The target is a cyclic-phosphate processing receiver domain-containing protein from Lactobacillaceae.

Target sequence: MKLFLDDLRNVPEGWELVNTVPELEEVFLKHKDQVTHISLDNSLGWNTPQGKTFVDDFIEHQWDVENIWLHSSDFMAVDYMKEQLDIARRGGVISENIKVQIKNYPEDYK

Starting nanobody, numbered sequentially along the chain: QVQLVESGGGLVQAEGSLRLSCLVSGDTFSRALLGWYRQAPGKQREFVARIFRERPIKYADSVRGRFTISKDNSKKTLYLQMGSLQPEDTAVYYCRLLSRYEYWGQGTQVTVSS

Modelled complex:
Amino acid sequence: MKLFLDDLRNVPEGWELVNTVPELEEVFLKHKDQVTHISLDNSLGWNTPQGKTFVDDFIEHQWDVENIWLHSSDFMAVDYMKEQLDIARRGGVISENIKVQIKNYPEDYK
Amino acid sequence: QVQLVESGGGLVQAEGSLRLSCLVSGDTFSRALLGWYRQAPGKQREFVARIFRERPIKYADSVRGRFTISKDNSKKTLYLQMGSLQPEDTAVYYCRLLSRYEYWGQGTQVTVSS
């Protein structure tokens, strides 16, 4: 199961769209053993947590997944999310086996 | 450039207390993983405690319950409150900051007399 966090309706084939961080967390926790990929945008609209909030929660709760992809054009937020996940992996807070990658091109999802 | 400067070491009697400080220069403090390590003469450097995101995440078994790690983001300072000190705690104590890169301080000597 591959979860795609974005406030737009244009989701890549083979991915399940979630529009908000609370929805992503709900679906992720319900299907924990089946989720292999989570791809994060940061900007998700007004009055809702940004995608980097999921990274904060992921680390706080020491969650686990095989792949975390970052697909936001918000380079400051991507830098934050990647840095925090990398520190958490290297520091033994979450699994070092989690693959953290920046995936900004449509061909990355085919 | 990130620099770490430890202070607060010294000579203390057994069962005494000390508070170590590590002042961090640079812009990465609040988001970094921060830790204390120590090295006794002739021994390898060993882990003491780590903190990440305002939350202590690990202590070495030998210091659990006696030492408390904390930080102050406004002062960019990491602390180690050491209680119930024993002669075996005698070492040079080092501050560690993990961000994109790993940084170490110069160390501060702690000597616990019996």

All structures here are computed rather than measured, as is every verdict on whether a swap helps, harms or maintains binding.

What does F52V in the binder's CDR2 do?

Result: The variant ranks far worse than the starting sequence, which remains the parent. The F52 ring rests against target I59, I87, A88 and V93, whereas the valine variant cannot be placed reliably. Valine is probably too small to cover this hydrophobic patch.

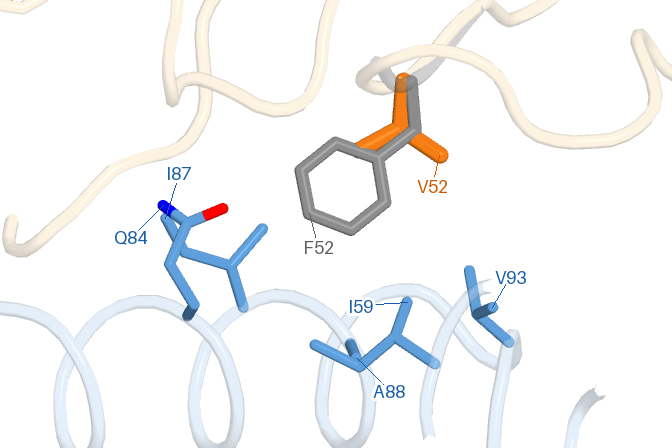
F52V overlaid on the parent pose near target I59, I87, A88 and V93, with the old side chain gray, the new one orange and target residues blue. Each close-up shows one of several predicted models, with close polar atoms joined by dashes; some don't hold up in repeat predictions, and the text doesn't count them.

How does A32P in CDR1 fare with S99I and R100P in CDR3?

Result: The trio is predicted to be very damaging and is dropped. In the parent, binder R100 forms a salt bridge with target D79, both S99 and R100 make backbone hydrogen bonds with target R90, and A32 has no steady partner. The variant's pose is uncertain. Proline removes a charge and restricts the backbone, but no swap can be blamed individually.

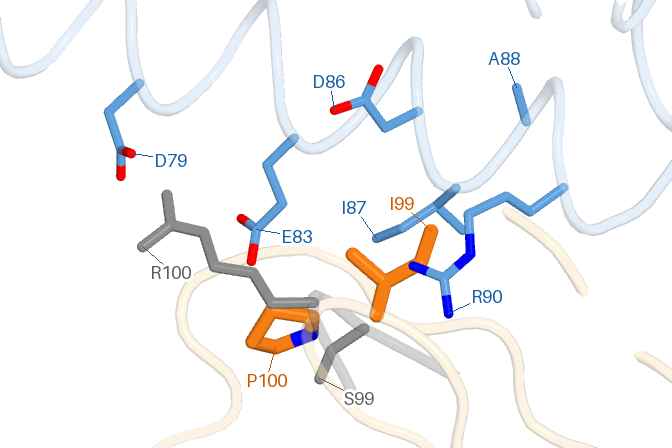
R100P and S99I overlaid on the parent pose near target D79, E83 and R90.

What happens with R31L in CDR1?

Result: It is predicted to be tolerated, ranking about level, and the parent stays. Leucine gives up arginine's salt bridge to target E83 and packing on Y80, but keeps the backbone hydrogen bond to Q84. It also packs on Q84 as binder R53 stops doing so. A charge here appears dispensable.

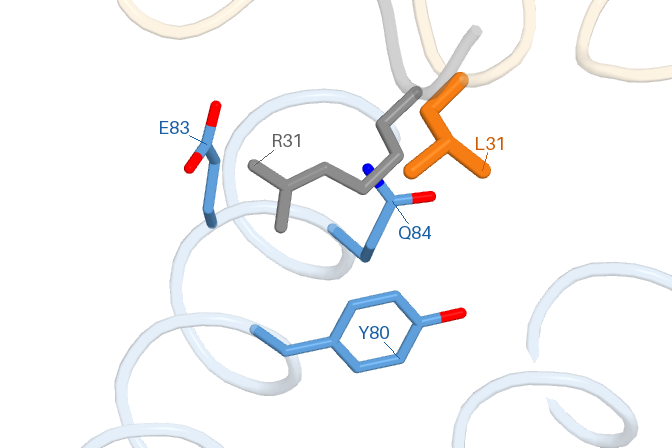
R31L beside target Y80, E83 and Q84.

And R50D in CDR2 with Y101L in CDR3?

Result: This variant outperforms in silico and becomes the parent sequence. Position 50 loses its hydrogen bond to the backbone of target G91, and position 101 only grazes target R90 either way. Elsewhere, binder E54, R55 and R100 gain packing on target E60, V93 and E83 respectively, while R53 loses its packing on Q84. The gain may be indirect, and neither swap can claim it alone.

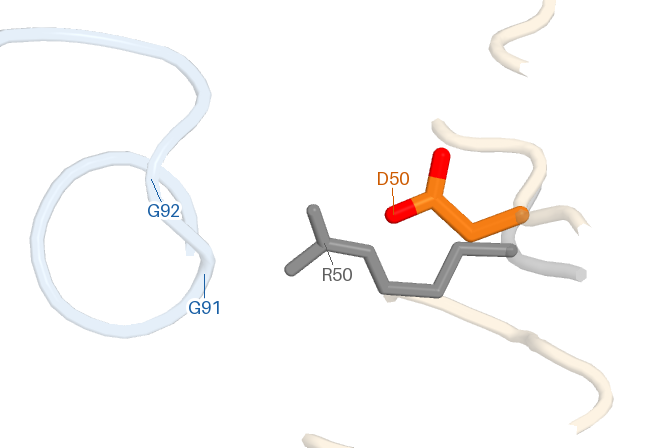
R50D beside target G91 and G92.

What follows from R100K in CDR3?

Result: The swap is predicted to diminish binding and is not kept. Lysine still packs on target E83 but loses the salt bridges to D79 and E83 and the backbone hydrogen bond to R90. Arginine's broad guanidinium group probably spans two acids better than lysine's single amine.

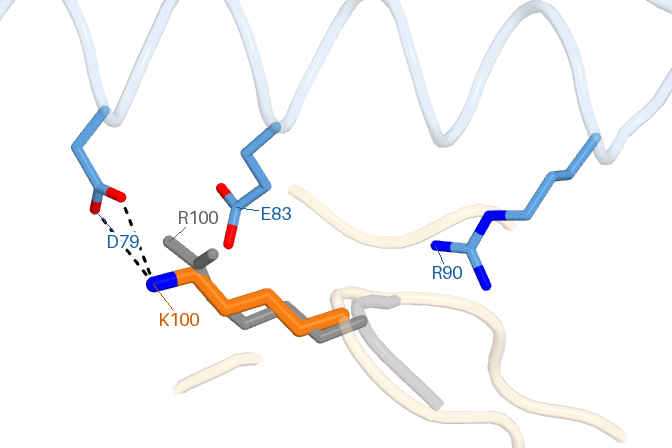
R100K beside target D79, E83 and R90.

How does P56M in CDR2 compare?

Result: It is predicted to stabilize the complex and joins the parent sequence. Proline only brushes target E60 and Q62, while methionine packs on both and reaches I59 and V93. Extending the nonpolar contact beside binder F52 plausibly outweighs the packing that binder E54 and R55 lose.

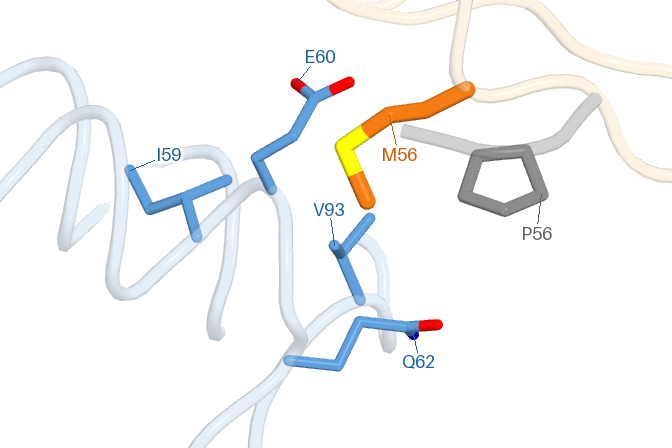
P56M beside target I59, E60, Q62 and V93.

What about L33I in CDR1 with R55Y in CDR2?

Result: The pair underperforms badly in silico, so the parent stands. The binder docks differently, with position 33 leaving target G91 for K52, M76 and Y80. Position 55 trades its salt bridge with target E60 for a glancing contact with E83. Either the lost charge or isoleucine's different branching could unsettle the original fit.

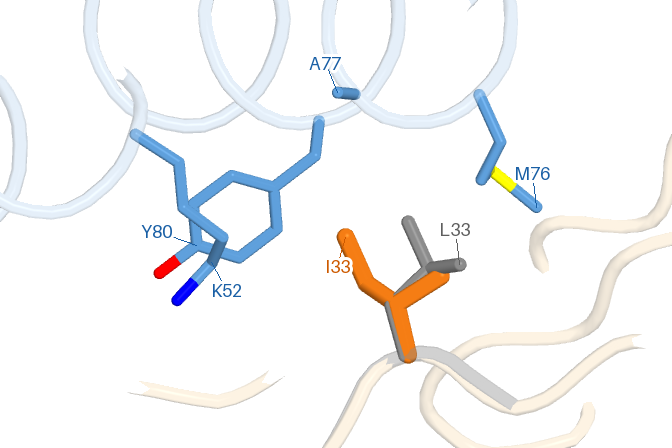
L33I near target K52, M76 and Y80, with the parent overlaid on the variant's pose.

Where do A32G, R55P and S99V, one in each CDR, lead?

Result: This variant ranks worse and is set aside. Binder V99 keeps the backbone hydrogen bond to target R90 and G32 skims I87, but P55 loses the salt bridge to E60, and R31 comes off Y80. The missing bridge is a plausible cause, though never tested alone.

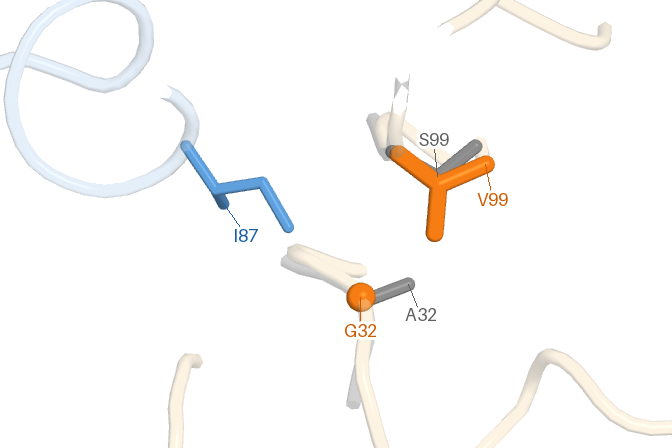
S99V and A32G near target I87.

What is the effect of R31Y, M56N and L98W, again across all three CDRs?

Result: Together they are predicted to destabilize the complex severely, and the parent is retained. No dependable pose emerges. In the parent, binder R31 engages target Y80, E83 and Q84, M56 covers I59 and V93, and L98 leans on R90. Polar asparagine may suit a nonpolar patch poorly, and the rings may crowd their sites.

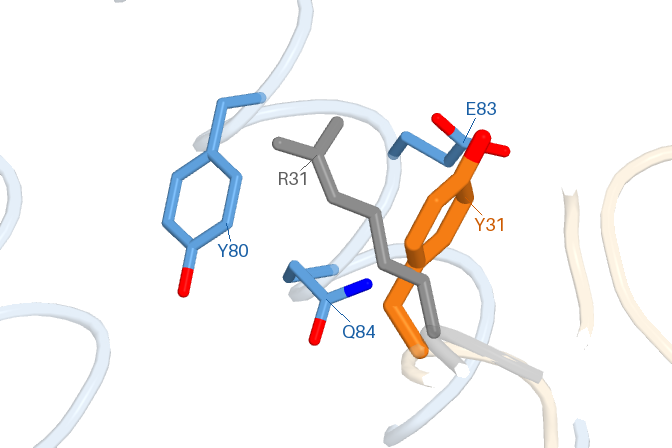
R31Y beside target Y80, E83 and Q84.

How do F52T and M56Y in CDR2 fare with S99R in CDR3?

Result: The variant ranks far worse and is discarded. Its placement is uncertain, and both binder residues that cover target I59 and V93 have changed. Threonine, like valine, probably leaves the F52 site underfilled, although tyrosine's bulk or a new positive charge near target R90 could contribute.

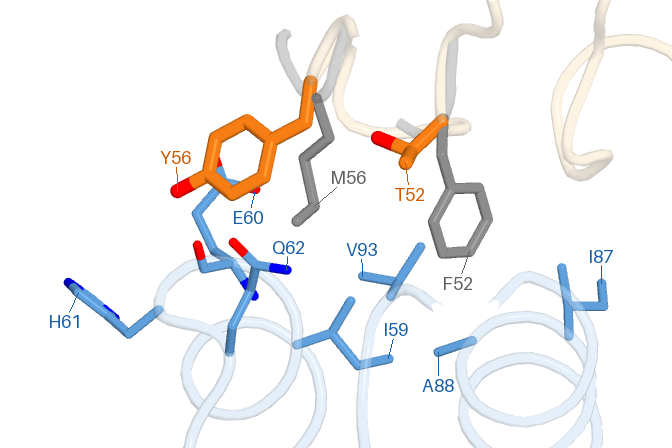
M56Y and F52T overlaid on the parent pose near target I59, E60, I87 and V93.

What do K58S, by CDR2, and S99Y in CDR3 do?

Result: A large drop in binding is predicted, so neither is kept. In the parent, binder K58 only skims target G91 and V93, and S99 makes its backbone hydrogen bond with R90. The variant has no trustworthy pose, and those contacts do not explain why, though tyrosine may be too bulky.

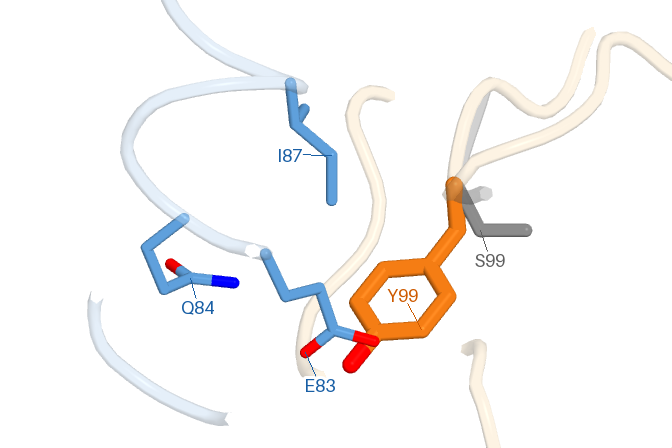
S99Y overlaid on the parent pose near target E83, Q84 and I87.

And R31S in CDR1 with R53L in CDR2?

Result: The pair is predicted to be highly damaging, leaving the parent in place. Binder R53 forms a salt bridge with target D56 and hydrogen bonds with Y80 and Q84, none of which leucine's side chain can make. S31 also loses arginine's hold on Y80, E83 and Q84. With both positions making only faint contact, a whole polar network is gone, which likely explains the fall.

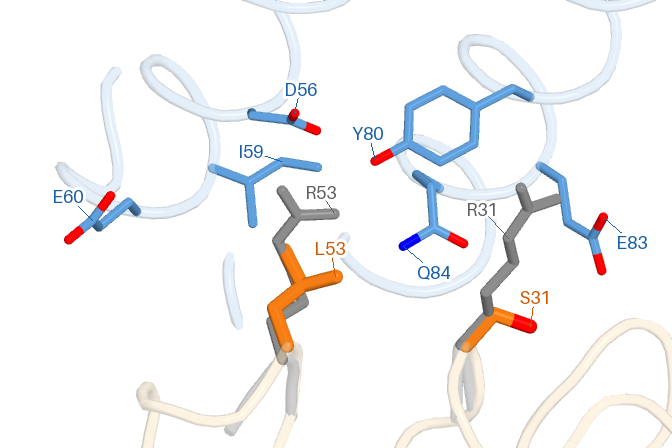
R53L and R31S near target D56, Y80, E83 and Q84.

What comes of R31L in CDR1 with D50R and M56V in CDR2?

Result: The combination is predicted to be advantageous and becomes the parent sequence. Binder L31 loses the bridge to target E83 but packs on Y80 and Q84. The restored R50 hydrogen-bonds to the backbone of target G92 and packs on V93, while V56 retains only E60 and Q62. Arginine may take over the V93 contact that methionine vacates, but the credit cannot be divided.

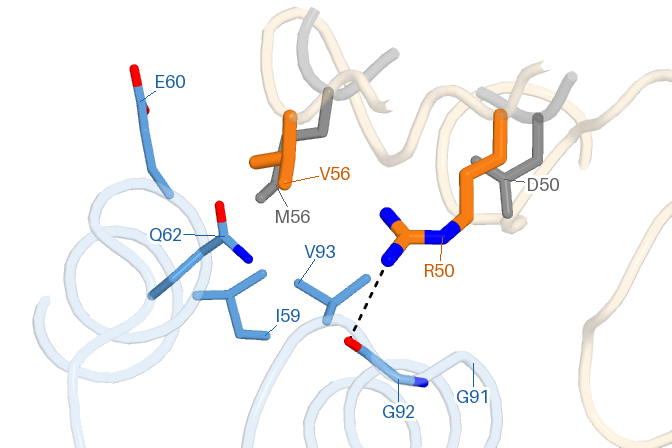
M56V and D50R near target E60, Q62, G92 and V93.

How does L31R in CDR1 do with R100Y and E102D in CDR3?

Result: It underperforms in silico, and the parent holds. Binder R31 regains its bridge to target E83, and R53 adds packing on I59. Y100 makes a backbone hydrogen bond with target R90 but loses the bridges to D79 and E83, while position 102 has no steady contact either way. As with lysine, losing those bridges is the likely cost.

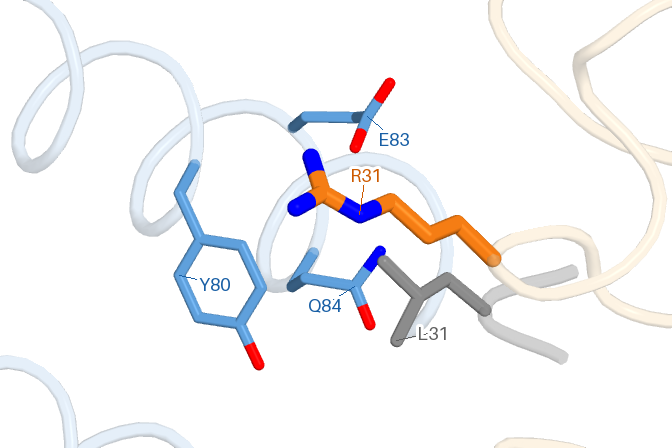
L31R beside target Y80, E83 and Q84.

What about L31G and L33E in CDR1 with S99L in CDR3?

Result: The variant ranks far worse and is not carried forward. No reliable pose is found. Glycine removes the side chain that lies on target Y80 and Q84, and glutamate puts a charge where leucine covers target G91. Either could be costly, as could the larger residue at binder position 99.

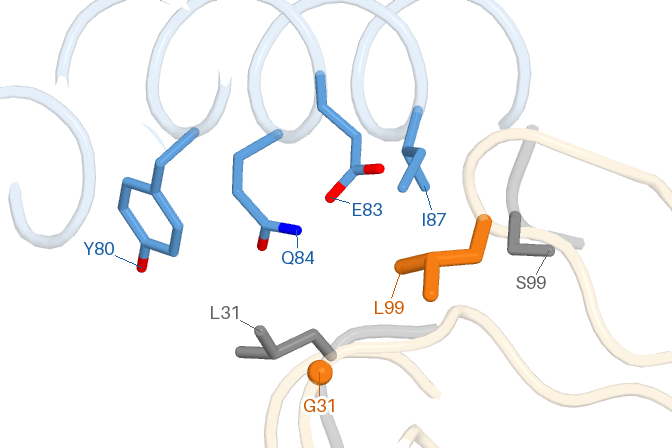
L31G and S99L near target Y80, E83, Q84 and I87.

What does L98A in CDR3 change?

Result: It is predicted to diminish binding, so leucine stays. L98 packs on target R90, whereas alanine only grazes I87. Binder R50 gains a hydrogen bond to the backbone of target G91, apparently too little to compensate. Leucine probably has the reach to lie along R90's long side chain.

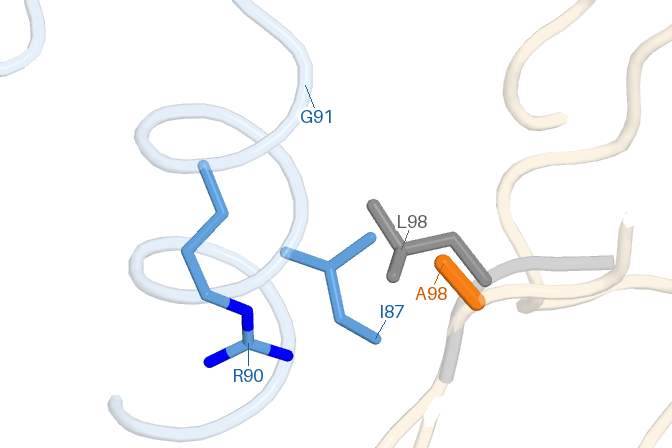
L98A near target I87, R90 and G91.

The best design overall comes from the R31L, D50R and M56V variant, and differs from the start by R31L, P56V and Y101L. It ranks far better than the start and has a confidently predicted interface.

Final sequence: QVQLVESGGGLVQAEGSLRLSCLVSGDTFSLALLGWYRQAPGKQREFVARIFRERVIKYADSVRGRFTISKDNSKKTLYLQMGSLQPEDTAVYYCRLLSRLEYWGQGTQVTVSS

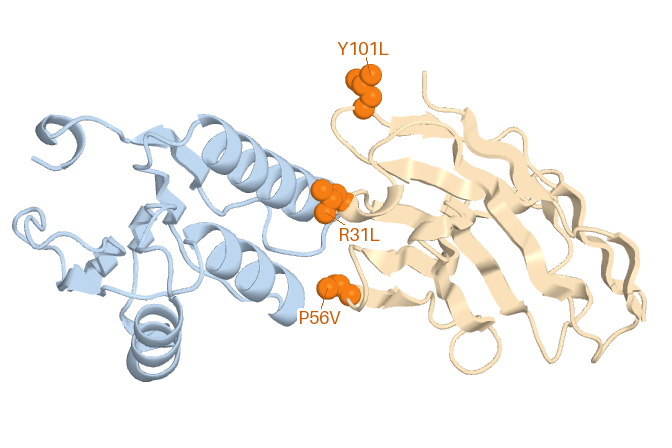
The final complex, with the target pale blue, the binder pale orange and side chains that differ from the start as orange spheres.

For this target, the predictions favor a hydrophobic core flanked by arginines. The core is a large nonpolar side chain at binder position 52, phenylalanine here, over target I59, I87, A88 and V93. Binder R100 pairs with target D79 and E83, R53 with D56 (plus hydrogen bonds to Y80 and Q84), and R55 with E60. Of these three, only R100 is tested by a single swap.

Around the core, the predictions favor leucine at binder position 98 against target R90, and methionine or valine at 56 beside target E60 and Q62. The best design also has L33 on target G91, R50 by G92 and V93, and a small S99 with a backbone hydrogen bond to R90. Binder position 31 accepts leucine or arginine.

The predictions argue against shrinking binder F52 or L98 and against replacing R100, even with lysine. Removing R53 or R55, or enlarging S99, also looks risky, though that evidence comes only from combined swaps.